Designing a nanobody against a DUF7718 domain-containing protein from Anaerolineae

The starting design is a 126-residue nanobody (VHH) that lies against the strands and helical surface of its target, a DUF7718 domain-containing protein from Anaerolineae. Structures and effects on binding here all come from computer prediction, with no bench measurement behind them.

Target sequence: MAQLNAPEDKVCKTLAQETAFEVSLDLGVMMRVRFVRQRNRIISFVVQLECLIDNNWYPIIRYDTAHQFAHYDILRPDGTQDKRPMSVTDFNEALTYAQQDIKANFRYYRTRFEGWLNE

Starting nanobody: QVQLVESGGGLVQAGDSLRLSCAASGRTSSLYAVAWFRQAPGKEREFVAAITLSGGYLYYADSVRGRFTISKDNAKNTVNLRMNSLKSEDTAIYYCAATTSSDDLAIPLPDGLDYWGQGTQVTVSS

Backbone model:
């Protein structure tokens, strides 16, 4: 007999759970959030600012945990992107920071992107 | 403490609309956010929508975006969920929940909410 029931708390807490939602920040401004949580820890996330510009939705900046590190991508209209590390390494804190940064700065990010569109 | 009471559930047909209300009573001045969750039989409780009471930011799960609208009625001290274009997949018990924590990470997580209502059944027949 090799089968033993795992403690109920450990079985429930080891299941990875994905949460995905959007936040309307302003007319034509949206933040999309997706994260995976396990044992009260964030193990991965994506937070992306999207804006409606000239009848087109564009991704503007994306925070994520690809490649095992929290980083953000500055997205350009031509599809290229500049990758930057985040100074915050804890994923729970990084996910909070990403949302706070976008909520505080989406107007600046949008204006910068619009400048690139006219180049 | 805070008590939450949901109302407005019922049996409707696919394509119909329904409006749920969450009435809060007690020491409600400490609440930071109010959220709606739902649970279908045999499934986990799932985030639906939320509103922060001070900043007014609106949160929507991807599954309901464009169909559901959350709003606050300050005169009635209620948070309402208007559900349009209902589908059979929307059949569930809908729960109102609230938190005093200003941690926005907690809003879409069931274990991040401090107060829960008893739930109201929504059944969408095809």
């Amino acid at each position: 007999m090799a089968q033993l029931n795992a403690p109920e708390d450990k079985v429930c807490k080891t299941l990875a759970q994905e949460t995905a939602f959007e936040v309307s920040l302003d007319l034509g401004v949206m933040m999309r959030v997706r994260f995976v949580r396990q044992r009260n820890r964030i193990i991965s996330f994506v937070v992306q600012l999207e804006c409606l510009i000239d009848n087109n939705w564009y991704p503007i900046i994306r925070y994520d945990t690809a490649h095992q590190f929290a980083h953000y991508d500055i997205l350009r209209p031509d599809g290229t992107q500049d990758k930057r590390p985040m100074s915050v390494t804890d994923f729970n804190e990084a996910l909070t920071y990403a949302q706070q940064d976008i909520k505080a700065n989406f107007r600046y990010y949008r204006t910068r992107f619009e400048g690139w569109l006219n180049e | 403490q805070v008590q939450l009471v949901e109302s407005g559930g019922g049996l409707v047909q696919a394509g119909d609309s329904l409006r749920l209300s969450c009435a809060a009573s007690g020491r409600t001045s400490s609440l930071y956010a109010v959220a709606w969750f739902r649970q279908a039989p045999g499934k986990e409780r799932e985030f639906v929508a939320a509103i922060t009471l001070s900043g007014g930011y609106l949160y929507y799960a991807d599954s309901v975006r464009g169909r559901f609208t959350i709003s606050k009625d300050n005169a009635k001290n209620t948070v309402n969920l208007r559900m349009n274009s209902l589908k059979s997949e929307d059949t569930a018990i809908y729960y109102c929940a609230a938190t005093t924590s200003s941690d926005d990470l907690a809003i879409p997580l069931p274990d991040g909410l401090d107060y829960w209502g008893q739930g109201t059944q929504v059944t969408v027949s095809s």

Numbering runs sequentially along each chain, not by an antibody scheme. The binder's Leu58, Tyr60 and Asp62, in CDR2 and the following framework, make backbone hydrogen bonds to the target's Ser24, Glu22 and Ala20, much like an extra strand. CDR3 reaches from target Arg37, across Phe21 and Phe35, to the helical residues Leu95 and Lys103.

Round 1. Y59Q, in CDR2, makes predicted affinity fall sharply. The binder's Tyr59 rests on target Phe21 and Val23 and hydrogen-bonds to Lys103; with glutamine, no reliable pose emerges. Glutamine can hydrogen-bond too, so the likely loss is the broad ring covering those hydrophobic residues.

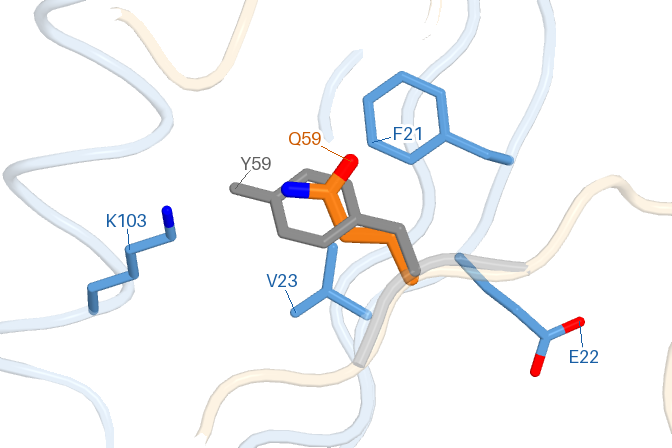
Y59Q beside target Phe21, Glu22, Val23 and Lys103, with the old side chain gray, the new one orange and target residues blue. Only one of the repeated predictions is pictured each time, with dashes for its possible hydrogen bonds; the description keeps to bonds found in a majority of the models.

Round 2. L58K ranks lower than the starting design. This CDR2 position keeps its backbone hydrogen bond to target Ser24 with either side chain, so the contacts do not explain the drop.

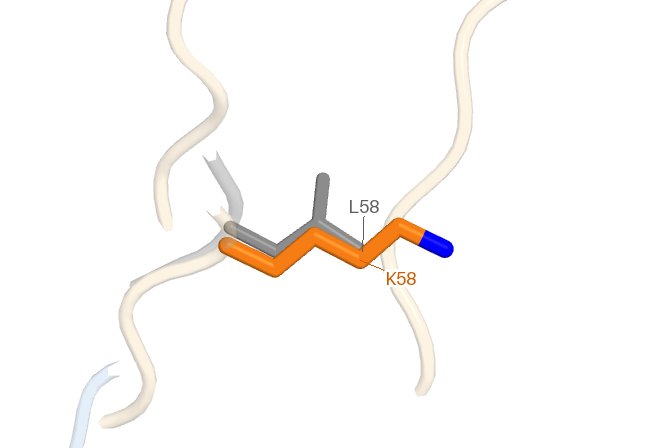
L58K, with no target residue near enough to draw.

Round 3. G55D is predicted to strengthen binding and becomes the working design. Neither glycine nor aspartate makes steady contact with the target from this CDR2 position. The edit may act through loop shape or overall charge, but that is a guess.

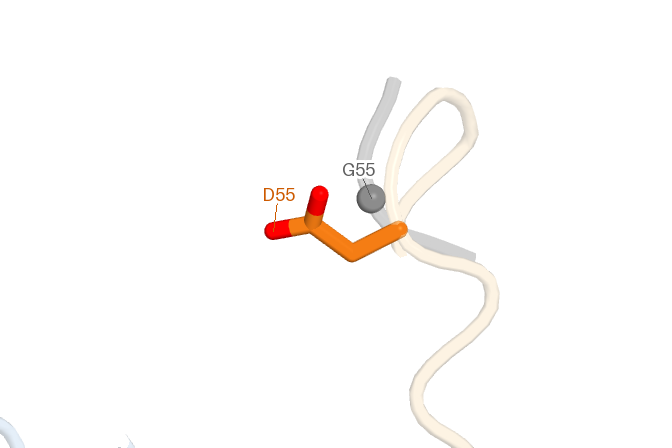
G55D, with no target residue within drawing range.

Round 4. L58M/P108F ranks far lower than the working design. Binder Leu58 had bonded through its backbone to target Ser24, while Pro108 in CDR3 sat against Thr19, Phe21 and Phe35. The variant cannot be placed with confidence, and this round alone cannot divide the blame.

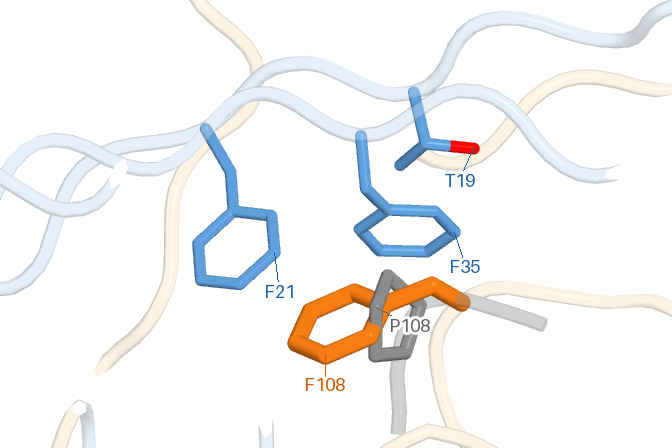
P108F with target Thr19, Phe21 and Phe35.

Round 5. With L109Y, predicted affinity falls. The CDR3 leucine touches target Phe35 and Arg37, whereas tyrosine keeps Arg37 but trades Phe35 for Gln17. Binder Phe47 also loses Phe21, Pro108 loses Phe35, and Asp62 loses its backbone bond to Ala20. The larger ring seems to nudge the nanobody out of position.

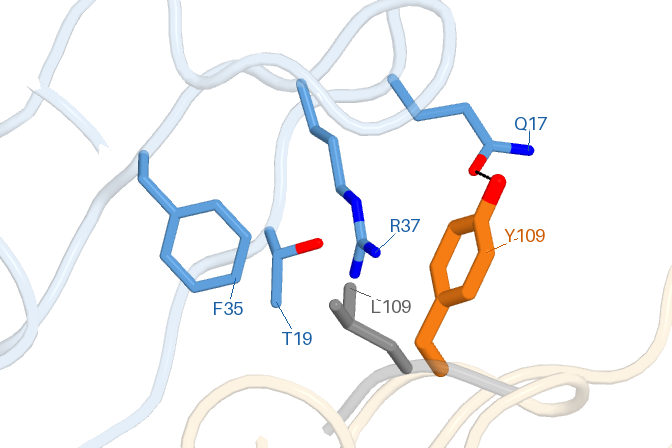
L109Y among target Gln17, Thr19, Phe35 and Arg37.

Round 6. D111N is predicted to weaken binding. Asp111 in CDR3 forms a salt bridge with target Arg37, while the similarly shaped but neutral asparagine makes no lasting contact, which points to the charge. Binder Leu105 and Pro108 also leave Phe35, and Asp62 loses its bond to Ala20. New contacts from Leu105 to target Thr96 and Gln99, and from Leu109 to Thr19, evidently do not compensate.

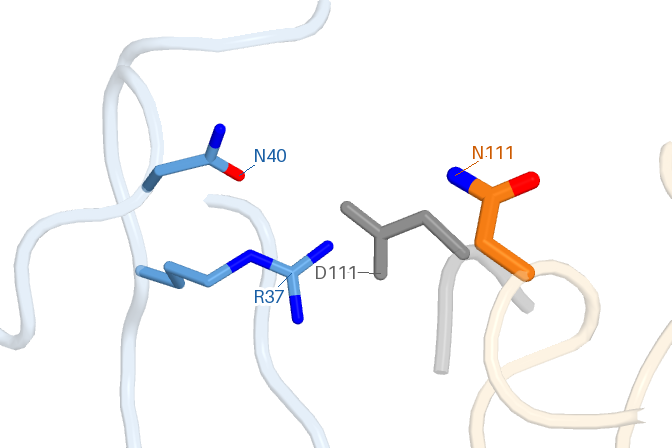
D111N near target Arg37 and Asn40.

Round 7. L58K/L109M brings a large fall in predicted affinity. Binder Lys58 keeps the backbone bond to target Ser24, and Met109 touches Phe35 and Arg37 as leucine did. The one new feature is binder Asp62 approaching the like-charged target Glu22, which hardly explains so much. L58K was already unfavorable alone, but methionine's share is unknown.

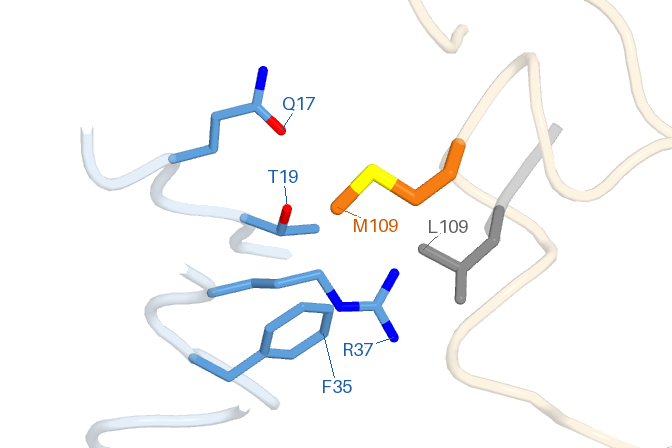
L109M with target Gln17, Thr19, Phe35 and Arg37.

Round 8. L53W/D104E ranks higher, and both edits join G55D in the working design. Position 53 in CDR2 has no steady target contact before or after. In CDR3, Glu104 keeps aspartate's salt bridge to target Lys103 and now also lies against that lysine. Its extra methylene may give a more comfortable reach, though neither edit is tested alone.

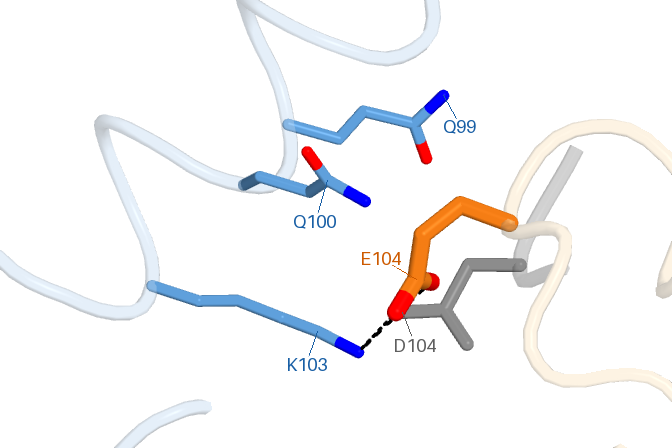
D104E beside target Gln99, Gln100 and Lys103.

Round 9. Y59P is predicted to weaken binding severely, leaving no dependable pose. Like glutamine, proline lacks the aromatic ring that covers target Phe21 and Val23. It also cannot supply tyrosine's hydrogen bond to Lys103, and it may distort the backbone that pairs with the target strand.

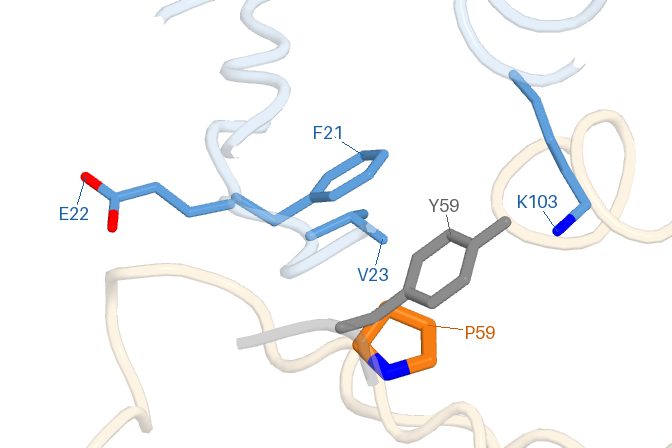
Y59P with target Phe21, Glu22, Val23 and Lys103.

Round 10. Predicted affinity falls steeply with P108S. Proline's contacts with target Thr19, Phe21 and Phe35 give way to an uncertain pose. Serine is polar and more flexible, so it probably loses both the nonpolar fit and the restraint on CDR3.

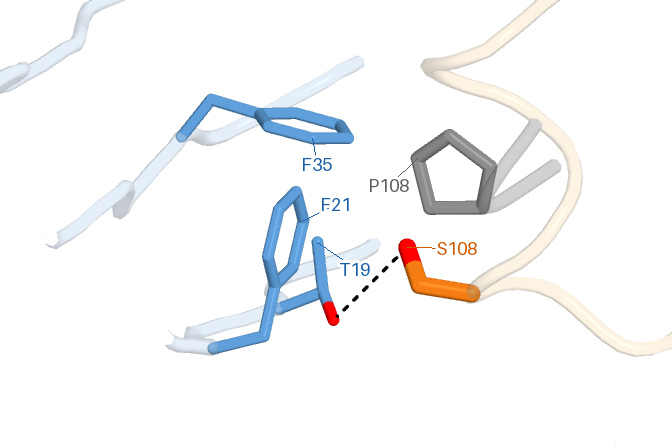
P108S next to target Thr19, Phe21 and Phe35.

Round 11. A33T/P108F ranks much lower, and the complex has no trustworthy arrangement. Binder Ala33 in CDR1 had no steady target contact, whereas Pro108 lay against target Thr19, Phe21 and Phe35. Suspicion falls on P108F, shared with round 4, although it has a partner both times.

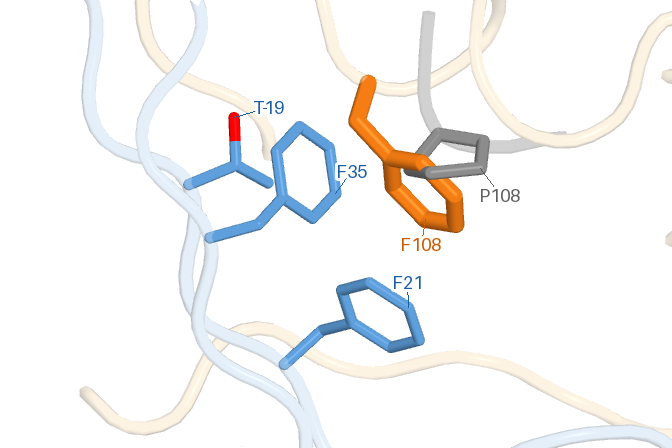
P108F shown against target Thr19, Phe21 and Phe35.

Round 12. L109D lowers predicted affinity. The new aspartate forms a salt bridge with target Arg37, but leucine's contact with Phe35 disappears, as does binder Asp111's own bridge to Arg37. In effect, one salt bridge replaces another at the cost of a hydrophobic contact. As with tyrosine, losing Phe35 accompanies the drop.

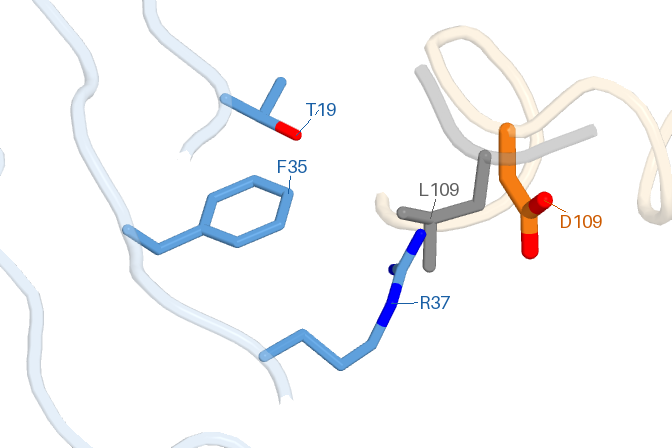
L109D with target Thr19, Phe35 and Arg37.

Round 13. With L113Q, predicted affinity rises, and the edit is carried into the working design. Neither side chain at this CDR3 position steadily touches the target, but binder Asp103 gains a hydrogen bond to target Thr96. A subtle repositioning of the loop could account for the benefit.

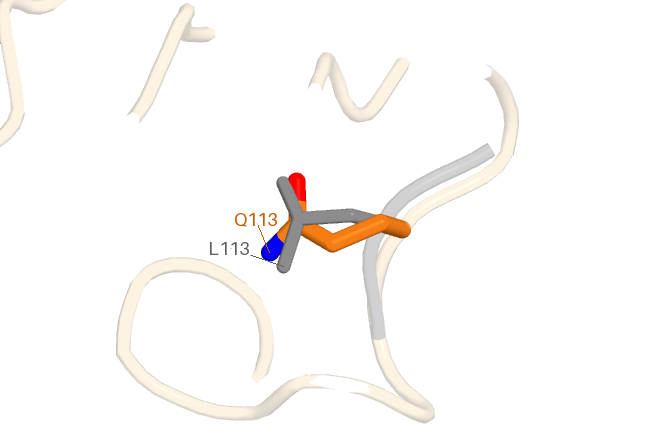
L113Q, with no target residue close enough to appear.

Round 14. P108F, now alone, ranks far lower and yields no credible pose. It is thus damaging without either earlier partner. Phenylalanine might seem a natural match for target Phe21 and Phe35, but it is probably too bulky here and, like serine, lacks proline's backbone constraint.

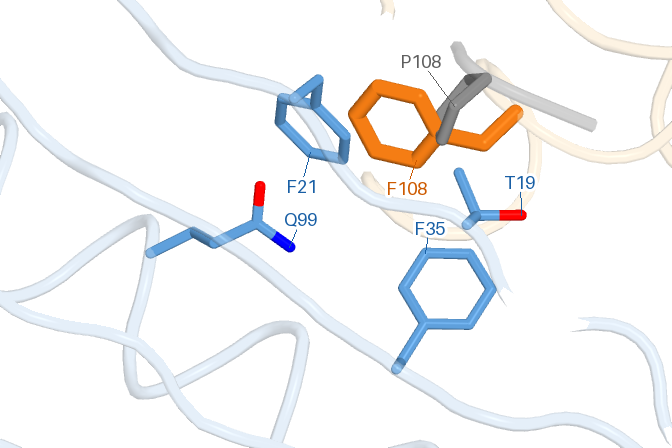
P108F amid target Thr19, Phe21, Phe35 and Gln99.

Round 15. D103F is predicted to weaken binding. The CDR3 aspartate's hydrogen bond to target Thr96 is lost, phenylalanine finds no steady contact in exchange, and binder Leu105 leaves target Asn92. This spot on the helical surface appears to suit a polar partner.

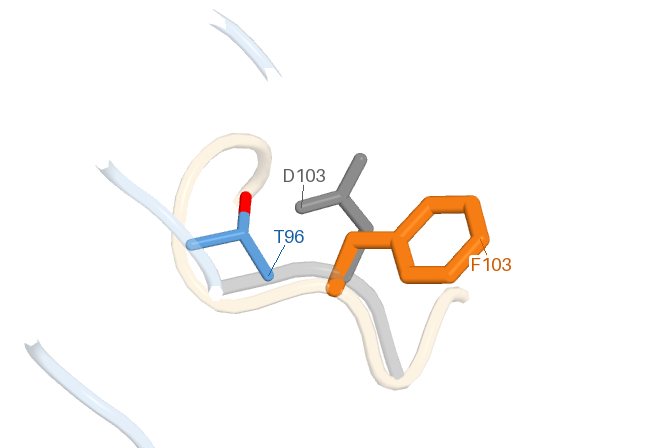
D103F near target Thr96.

Round 16. L105I leaves predicted affinity essentially unchanged, and the working design keeps leucine. Both side chains at this CDR3 position touch target Ile42 and Asn92, with isoleucine exchanging Phe35 for Leu95. Swapping one hydrophobic neighbor for another seems an even trade.

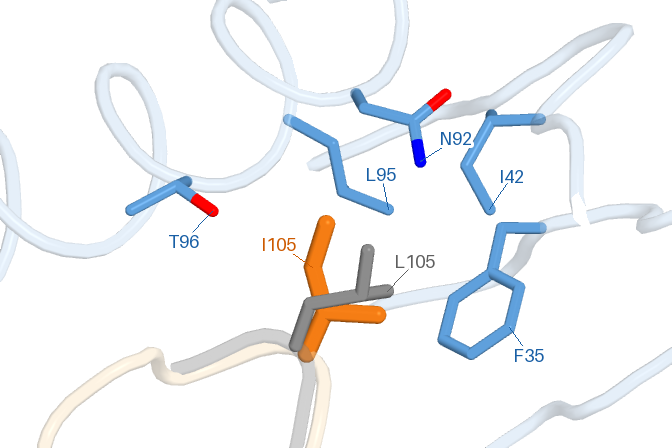
L105I among target Phe35, Ile42, Asn92, Leu95 and Thr96.

The best design overall is the one from round 13, carrying L53W/G55D/D104E/L113Q. It ranks far higher than the start, and its interface is predicted with confidence.

Final nanobody: QVQLVESGGGLVQAGDSLRLSCAASGRTSSLYAVAWFRQAPGKEREFVAAITWSDGYLYYADSVRGRFTISKDNAKNTVNLRMNSLKSEDTAIYYCAATTSSDELAIPLPDGQDYWGQGTQVTVSS

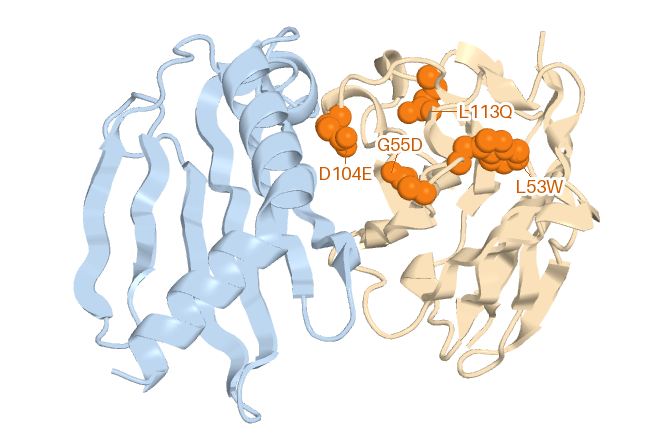
The whole final complex, with the target pale blue, the binder pale orange and side chains that differ from the start as orange spheres.

Against this target, the predictions favor a binder that pairs its backbone with the Ala20 to Ser24 strand and covers the hydrophobic surface around Phe21, Val23 and Phe35. Binder Tyr59 and Pro108 look most critical, since every replacement tried loses the pose. Leucine is preferred at 109 and, over lysine, at 58, while 105 accepts leucine or isoleucine.

Around that center, the predictions favor acidic binder side chains: Asp111 for target Arg37, Glu104 for Lys103 and Asp103 for Thr96. They argue against extra bulk at 108 or 109, polar replacements over the target's phenylalanines, and removing the charge at 111. Three of the four retained edits make no steady target contact, so loop positions away from the interface are worth exploring while the central contacts stay intact.